# A nanobody against E. coli regulator of nucleoside diphosphate kinase

Target sequence: MSRPTIIINDLDAERIDILLEQPAYAGLPIADALNAELDRAQMCSPEEMPHDVVTMNSRVKFRNLSDGEVRVRTLVYPAKMTDSNTQLSVMAPVGAALLGLRVGDSIHWELPGGVATHLEVLELEYQPEAAGDYLL

Starting nanobody (VHH) sequence: EVQLVESGGGVVQPGGSLRLSCAASGFTFSSSTMYWYRQAAGIERELIARIASGRPPNYVDSVKGRFTISRDNSENTMYLQMNSLRAEDTGLYYCAKTDYSGGLRPRMIWGQGTLVTVSS

Structure prediction before any mutation:
């Protein structure tokens, strides 16, 4: 296992649990992988969240190590996707891989079904918890 | 066993007030973060207010200035004071907490709900 134990706040965890119960995601490799990561995650309240962790609604600067490209994306739930140039779904392989990582982490994450993701988290431009936006 | 029991719901005119209570047992109430949710017919449950131990409460914009969440740790009871009620506040109101027991990822525990009807 090359993925570190992720850190997630309890509100994000509950919202993702509800998301993964939807029939549209039943049996998908990404849904199974995300459930597994949440089952082993370190949980805390939004107030206790370290300020350098990728959380839902964070604006993340990251490098895709496969192509060297640096991107900035806001991590969102699929229903909130409006612009793939600025947003990234938590149900997309890259989005699921980023969730719960710290600034400076690198990860090689291979999903069942052969999708591989190799990323480096460079910076959080916005984290709701650091800004006191505890209900996001 | 964790138990959450809401009370205080009823029928009220627009502009009126209600005070909801959530009686809690089966866990250390004073150290727990507590939530109020509401659910209108045909809509998913909506988080409206949150109160963590030792921290200021948090509210969604639609209720800020009108609703006040509070807690009485000696009575293991959380409250929601609802003022200036509007038709869109109609719904089933739930108290909730996150359950960290069992060594698995946290799950939300819900009360049974108390109905608030704001009708003109």
């Amino acid at each position: 296992m090359s993925r570190p134990t992720i850190i997630i706040n309890d509100l994000d965890a509950e919202r993702i649990d509800i998301l993964l119960e939807q029939p549209a995601y039943a049996g998908l490799p990404i849904a199974d992988a995300l459930n597994a990561e949440l089952d082993r995650a370190q949980m805390c309240s939004p107030e206790e969240m370290p300020h350098d962790v990728v959380t839902m609604n964070s604006r993340v600067k990251f490098r895709n190590l496969s192509d060297g490209e640096v991107r900035v994306r806001t991590l969102v739930y699929p229903a909130k996707m409006t612009d793939s140039n600025t947003q990234l779904s938590v149900m997309a392989p890259v989005g699921a891989a980023l969730l719960g990582l710290r600034v400076g982490d690198s990860i090689h994450w291979e999903l069942p079904g052969g999708v591989a993701t190799h990323l480096e988290v460079l910076e959080l431009e916005y984290q709701p918890e650091a800004a006191g936006d505890y209900l996001l | 066993e964790v138990q959450l029991v809401e009370s205080g719901g009823g029928v009220v005119q627009p502009g009126g007030s209600l005070r909801l209570s959530c009686a809690a047992s089966g866990f250390t109430f004073s150290s727990s973060t507590m939530y109020w949710y509401r659910q209108a017919a045909g809509i998913e449950r909506e988080l409206i207010a949150r109160i963590a131990s030792g921290r200021p409460p948090n509210y969604v914009d639609s209720v800020k200035g009108r609703f006040t969440i509070s807690r009485d740790n000696s009575e293991n009871t959380m409250y929601l004071q609802m003022n200036s009620l509007r038709a869109e506040d109609t719904g089933l109101y739930y108290c909730a907490k996150t359950d960290y027991s069992g060594g698995l990822r946290p799950r939300m525990i819900w009360g049974q709900g108390t109905l608030v009807t704001v009708s003109s």

The site on this Escherichia coli protein includes acidic helical residues (Asp10, Glu14, Asp17, Asp39, Glu47), Met43 on a strand, and a loop from Gly132 to Leu135. Numbering is sequential along each chain, with no antibody scheme applied. All structures and binding outcomes here are computed, and none has been tested by experiment.

Each variant alters the parent sequence, meaning the best binder so far. The first parent has no reliably predicted placement on the target.

## CDR2 and CDR3

With glutamine in place of Asn58 in CDR2 and serine in place of Pro106 in CDR3, predicted binding is diminished. Neither parent nor variant docks convincingly, so contacts cannot explain the loss.

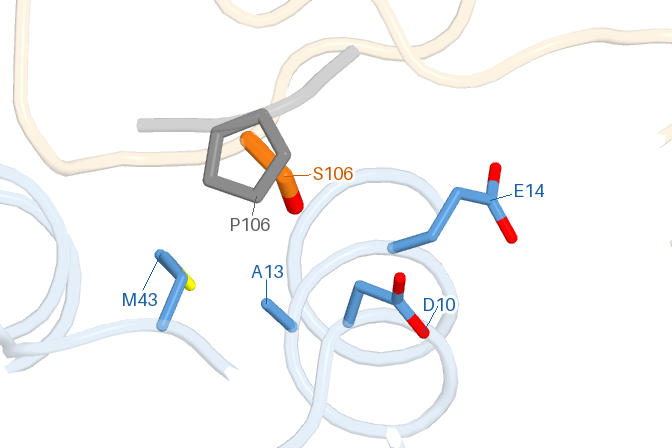
Serine in place of Pro106 near target Asp10, Ala13, Glu14 and Met43, with the old side chain gray, the new orange and target residues blue. Dashes in these pictures mark polar contacts in a single prediction; the text follows the consensus of the predictions, so the two can differ.

After arginine in place of Thr98 and serine in place of Pro106, both in CDR3, modeled binding moves downward. Placement is still uncertain, and the starting sequence remains the parent.

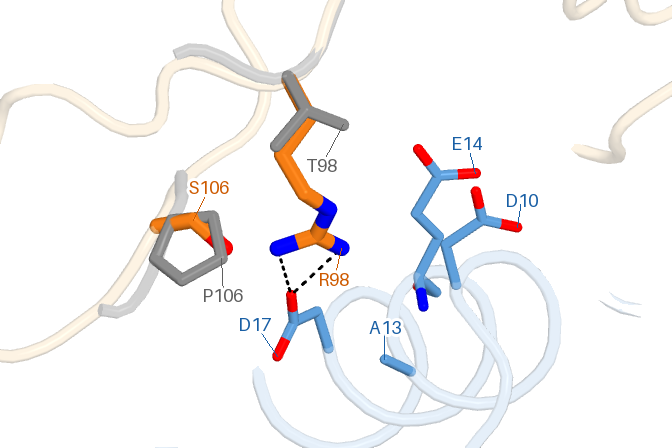
Arg98 and Ser106 near target Asp10, Glu14 and Asp17, with the parent overlaid on the variant's pose.

Leucine in place of Arg55, with glutamine in place of Asn58, is expected to strengthen the complex. A defined pose appears: Leu55 rests against target Glu47 and Tyr134, while Gln58 hydrogen-bonds to the target backbone at Gly132 and Tyr134 and lies against Tyr134 and Leu135. Glutamine's extra reach may help, though it was insufficient alongside Ser106. This variant becomes the parent sequence.

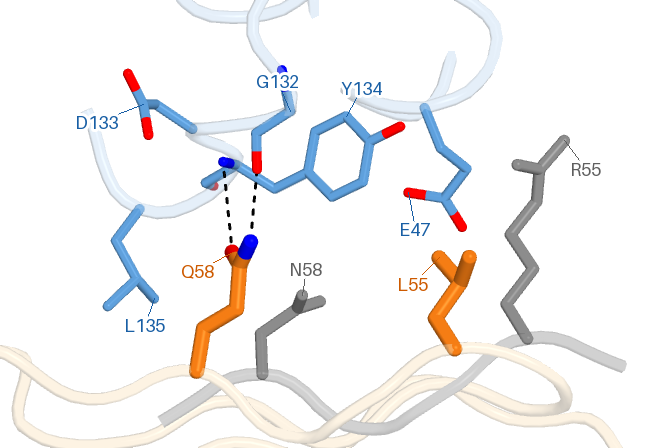
Leu55 and Gln58 with target Glu47 and the Gly132 to Leu135 loop.

Arginine back in place of Leu55, with alanine in place of Met108, sends predicted binding sharply up. Arg55 gives up target Tyr134 but forms a salt bridge with Glu47, plausibly a better match for that acid. Ala108 still touches target Glu14, without the earlier backbone hydrogen bond. Binder Tyr37, Leu47 and Val60 also gain contacts with target Ile18, Arg15 and Leu135, respectively. Both replacements carry forward.

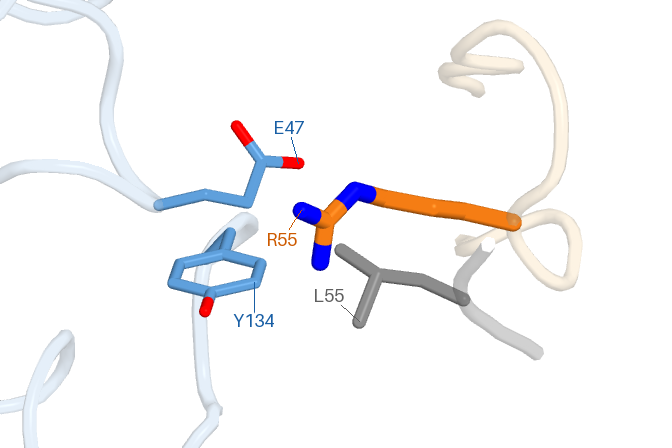
Arginine in place of Leu55 beside target Glu47 and Tyr134.

## The faces toward Glu47 and the Asp10 helix

If the binder takes lysine in place of Ala52 and isoleucine in place of Thr98, engagement will likely be severely impaired. In the parent, Ala52 grazes target Glu47, while Thr98 touches target Asp10 and hydrogen-bonds to Glu14. The variant has no dependable pose to show which change matters.

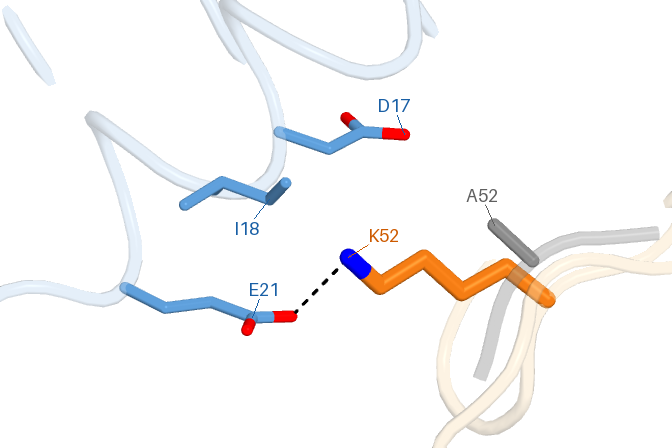
Lys52 near target Asp17, Ile18 and Glu21, with the parent overlaid on the variant's pose.

Between the parent and a variant with lysine in place of Ala52 and methionine in place of Ala108, the better predicted binder is the parent, by far. The pose again becomes uncertain, and suspicion falls on the shared Lys52.

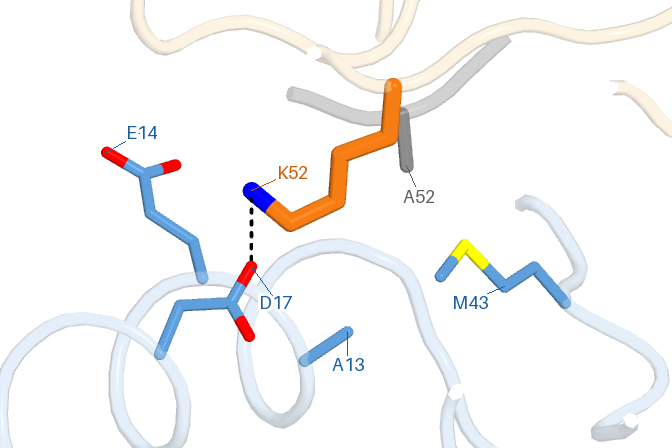
Lys52 near target Glu14, Asp17 and Met43, with the parent superimposed.

With glutamine in place of Arg105 and lysine in place of Arg107, computed binding is greatly diminished. Both parent arginines form salt bridges with target Asp17, and Arg105 also pairs with Asp39 and hydrogen-bonds to Asn35. Neutral glutamine cannot make salt bridges, which may be why no clear pose survives.

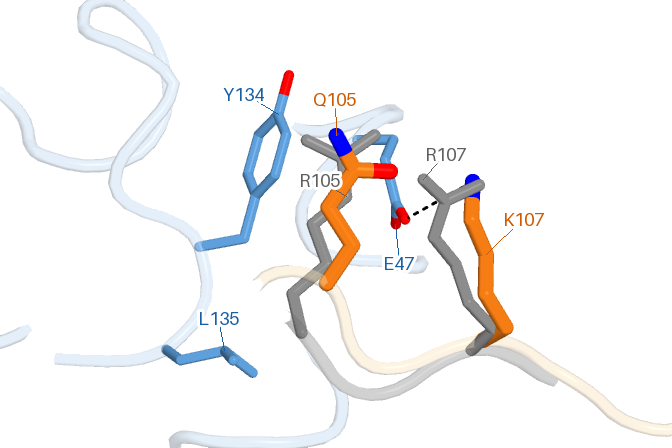
Gln105 and Lys107 with target Glu47, Tyr134 and Leu135, and the parent superimposed.

After isoleucine in place of Thr98 and methionine in place of Ala108, modeled binding moves slightly upward. Ile98 keeps target Asp10 and trades the Glu14 hydrogen bond for nonpolar contact with Leu11, while Met108 lies against Glu14, as alanine did. Both enter the parent sequence. That they are tolerated together further implicates Lys52 in the earlier losses.

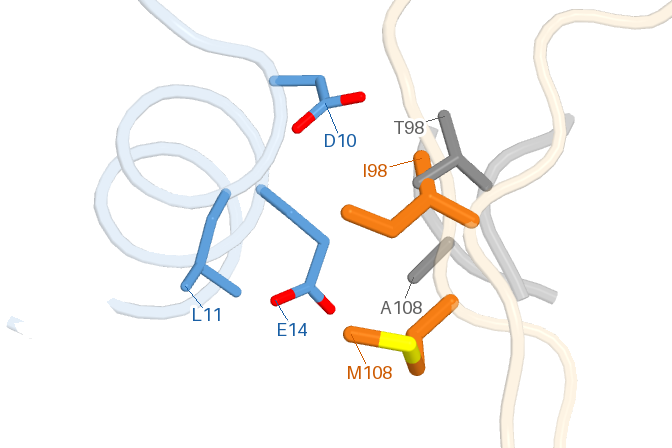
Ile98 and Met108 against target Asp10, Leu11 and Glu14.

Glutamine in place of Ile98, with lysine in place of Arg107, is expected to weaken the complex greatly. Gln98 hydrogen-bonds to the target's Asp10 backbone but leaves Leu11. Lys107 forms a salt bridge with target Asp17, whereas this parent's arginine only brushes Glu14. The new polar contacts apparently do not offset the losses, which include binder Gln58's hydrogen bonds.

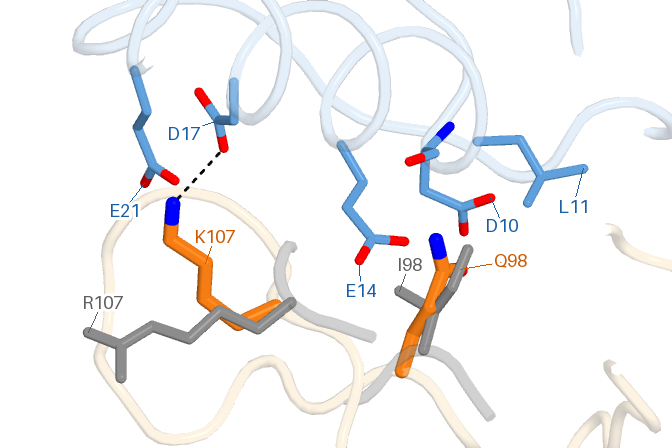
Gln98 and Lys107 near target Asp10, Leu11, Glu14 and Asp17.

## The Tyr134 loop and the surface around Met43

Isoleucine in place of Arg50, with alanine in place of Tyr100, sends predicted binding far down. In CDR2, Ile50 still meets target Tyr134 and Leu135, but the salt bridges from binder positions 50 and 55 to target Glu47 both vanish. In CDR3, Ala100 loses tyrosine's packing and hydrogen bond with target Asp10. Either replacement could be responsible.

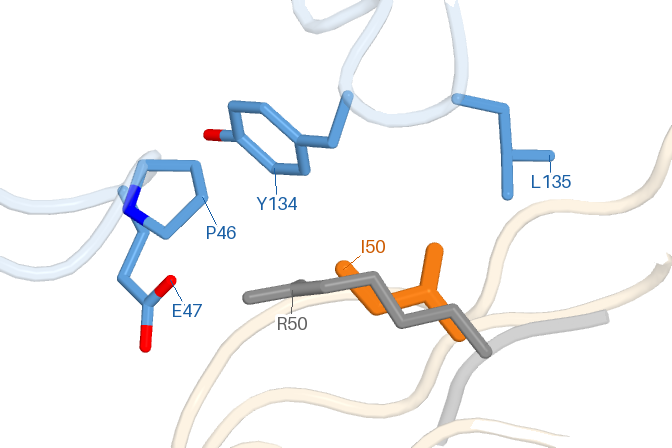
Isoleucine in place of Arg50 among target Pro46, Glu47, Tyr134 and Leu135.

If the binder takes glutamine in place of Ile98 and serine in place of Pro106, engagement is predicted to be badly impaired. The parent's Ile98 covers target Asp10 and Leu11, and its Pro106 nestles against Asp10, Ala13 and Met43. Polar replacements may suit these surfaces poorly, though the variant's pose is too uncertain to tell.

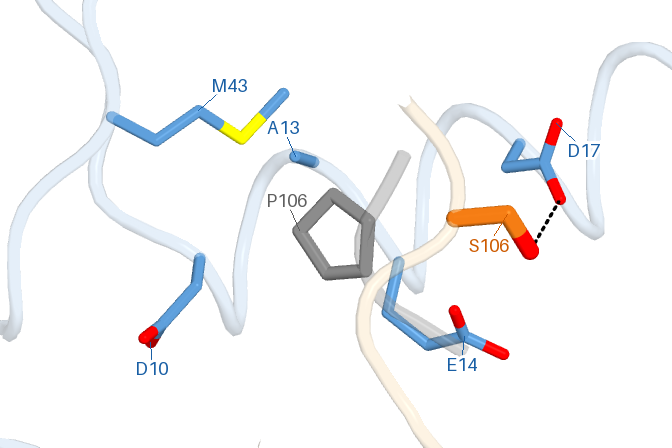
Serine in place of Pro106 near target Asp10, Ala13 and Met43.

Against a variant with asparagine in place of Ala52 and tryptophan in place of Gln58, the parent is much the better predicted binder. The bulky ring may not fit where glutamine meets target Tyr134 and Leu135, but no trustworthy pose supports that guess.

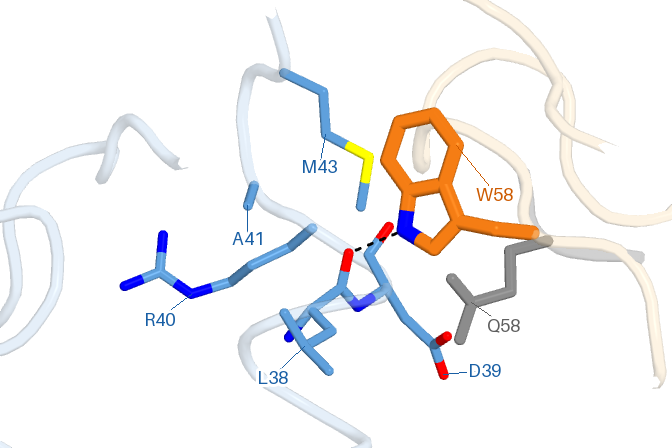
Trp58 near target Leu38, Asp39 and Met43, with the parent superimposed.

With valine in place of Gln58 and methionine in place of Tyr100, predicted binding is roughly preserved. Val58 stays against target Tyr134 and Leu135 without hydrogen bonds, and Met100 leaves target Asp10 for Met43. Binder Arg55 also loses its salt bridge. These polar contacts therefore seem dispensable when packing remains. The parent sequence is kept.

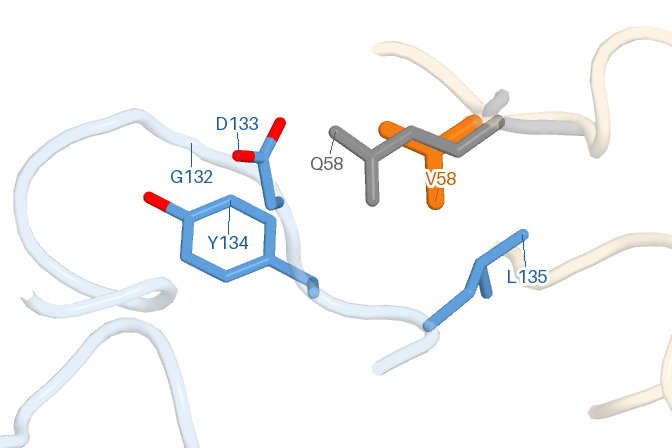
Valine in place of Gln58 beside the target's Gly132 to Leu135 loop.

## CDR3 residues 105 to 108

After serine in place of Arg105 and histidine in place of Met108, modeled binding moves steeply downward. The binder can no longer be placed reliably. Serine is probably too short, as well as uncharged, to link target Asp17 and Asp39, though replacing the methionine beside target Glu14 may contribute.

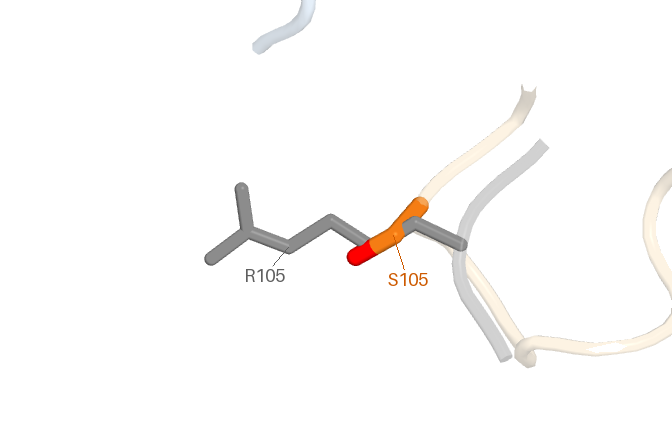
Serine in place of Arg105, with the parent superimposed and no target residue near enough to draw.

Serine in place of both Ala52 and Pro106 is expected to weaken the complex greatly. Ser52 gains a hydrogen bond to target Glu47 as binder Arg55 loses its salt bridge there. Ser106 only skims target Asp10, Ala13 and Met43, suggesting that proline's ring supplies useful packing or stiffens the loop.

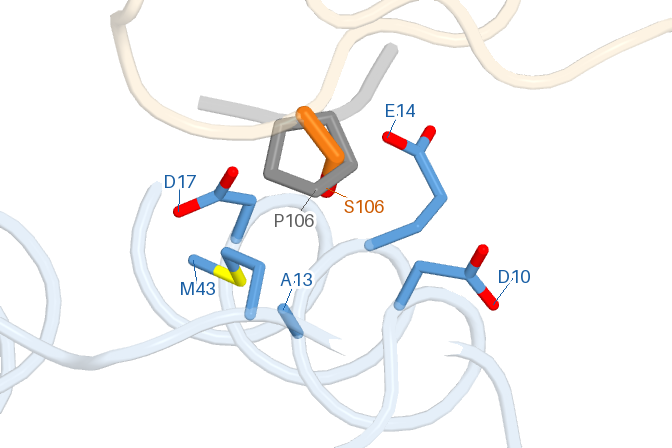
Ser106 with target Asp10, Ala13, Glu14, Asp17 and Met43.

Proline in place of Ile98, with serine in place of Arg107, sends computed binding far down. Pro98 keeps target Asp10 but loses Leu11, and Ser107 exchanges a faint contact with target Glu14 for one with Met43. Binder Gln58 also loses its hydrogen bonds, so the disturbance seems to spread beyond CDR3.

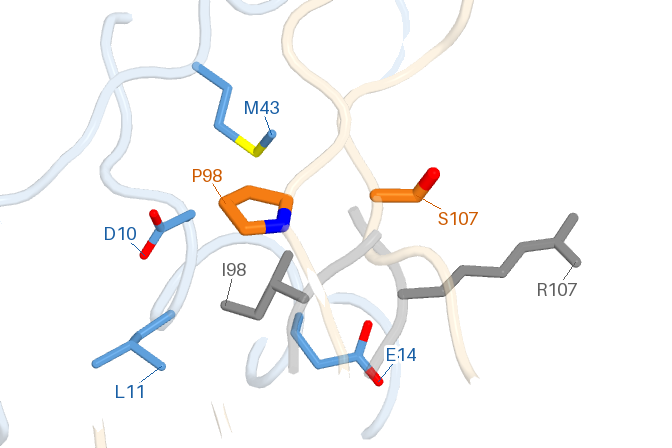
Pro98 and Ser107 near target Asp10, Leu11, Glu14 and Met43.

If the binder takes valine in place of Gln58 and methionine in place of Arg105, engagement is predicted to be severely impaired. No credible pose remains. Since Val58 was tolerated alongside Met100, the likelier cause is Met105, which offers length but no charge for target Asp17 and Asp39.

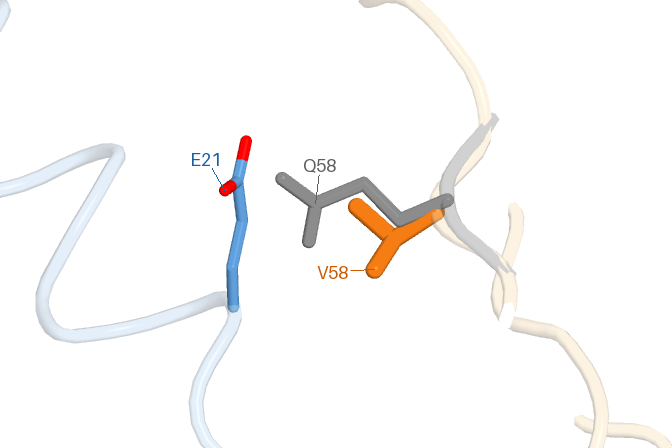
Val58 near target Glu21, with the parent superimposed.

## CDR2 beside Glu47

Between the parent and a variant with arginine in place of Ala52 and tyrosine in place of Arg55, neither is clearly the better predicted binder. Tyr55 keeps contact with target Glu47 but loses the salt bridge. Arg52, reaching much farther than alanine, pairs with target Glu47 and Glu48 and hydrogen-bonds to Ser45. The charge appears to have relocated, so size or charge alone cannot explain the Lys52 results. The parent sequence stays.

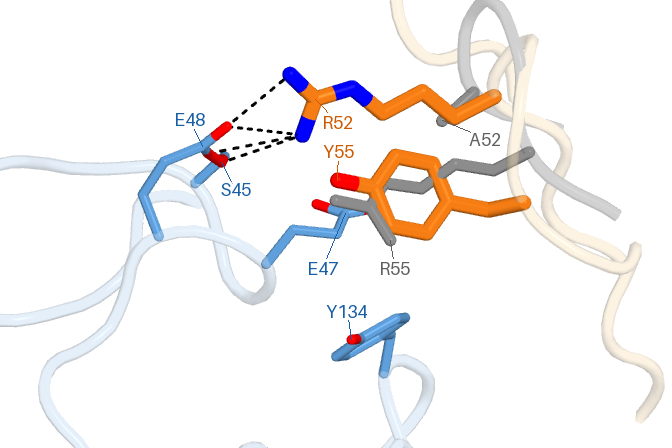
Arg52 and Tyr55 with target Ser45, Glu47, Glu48 and Tyr134.

## The whole interface

Best sequence overall: EVQLVESGGGVVQPGGSLRLSCAASGFTFSSSTMYWYRQAAGIERELIARIASGRPPQYVDSVKGRFTISRDNSENTMYLQMNSLRAEDTGLYYCAKIDYSGGLRPRMIWGQGTLVTVSS

With Arg55 and Met108 restored, this design differs from the start only by glutamine in place of Asn58 and isoleucine in place of Thr98. It is predicted to bind far better, through a confidently modeled interface.

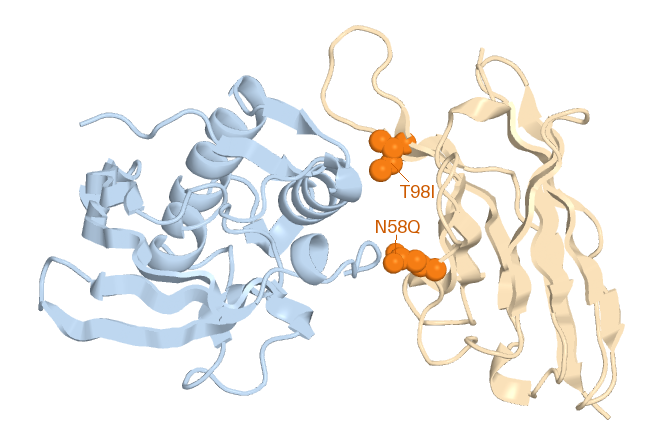
The final complex, with the target pale blue, the binder pale orange and side chains that differ from the start as orange spheres.

The predictions favor positive charge facing the target's acids: binder Arg105 between Asp17 and Asp39, and Arg50 with a second arginine, at 55 or 52, toward Glu47. They also favor close packing, with binder Ile98 on target Leu11, Pro106 on Ala13 and Met43, and Met108 on Glu14. The target's Tyr134 loop accepts glutamine at binder position 58, supported by framework Leu47, while binder Tyr100 meets target Asp10. Valine and methionine together serve about as well at 58 and 100.

The models disfavor neutral residues at 105, serine at 106, lysine at 52, glutamine or proline at 98, and losing Arg50 and Tyr100 together. Tryptophan at 58 and replacements of Arg107 also appear only in poorer variants. Because replacements always come in pairs, each single-position preference remains an inference.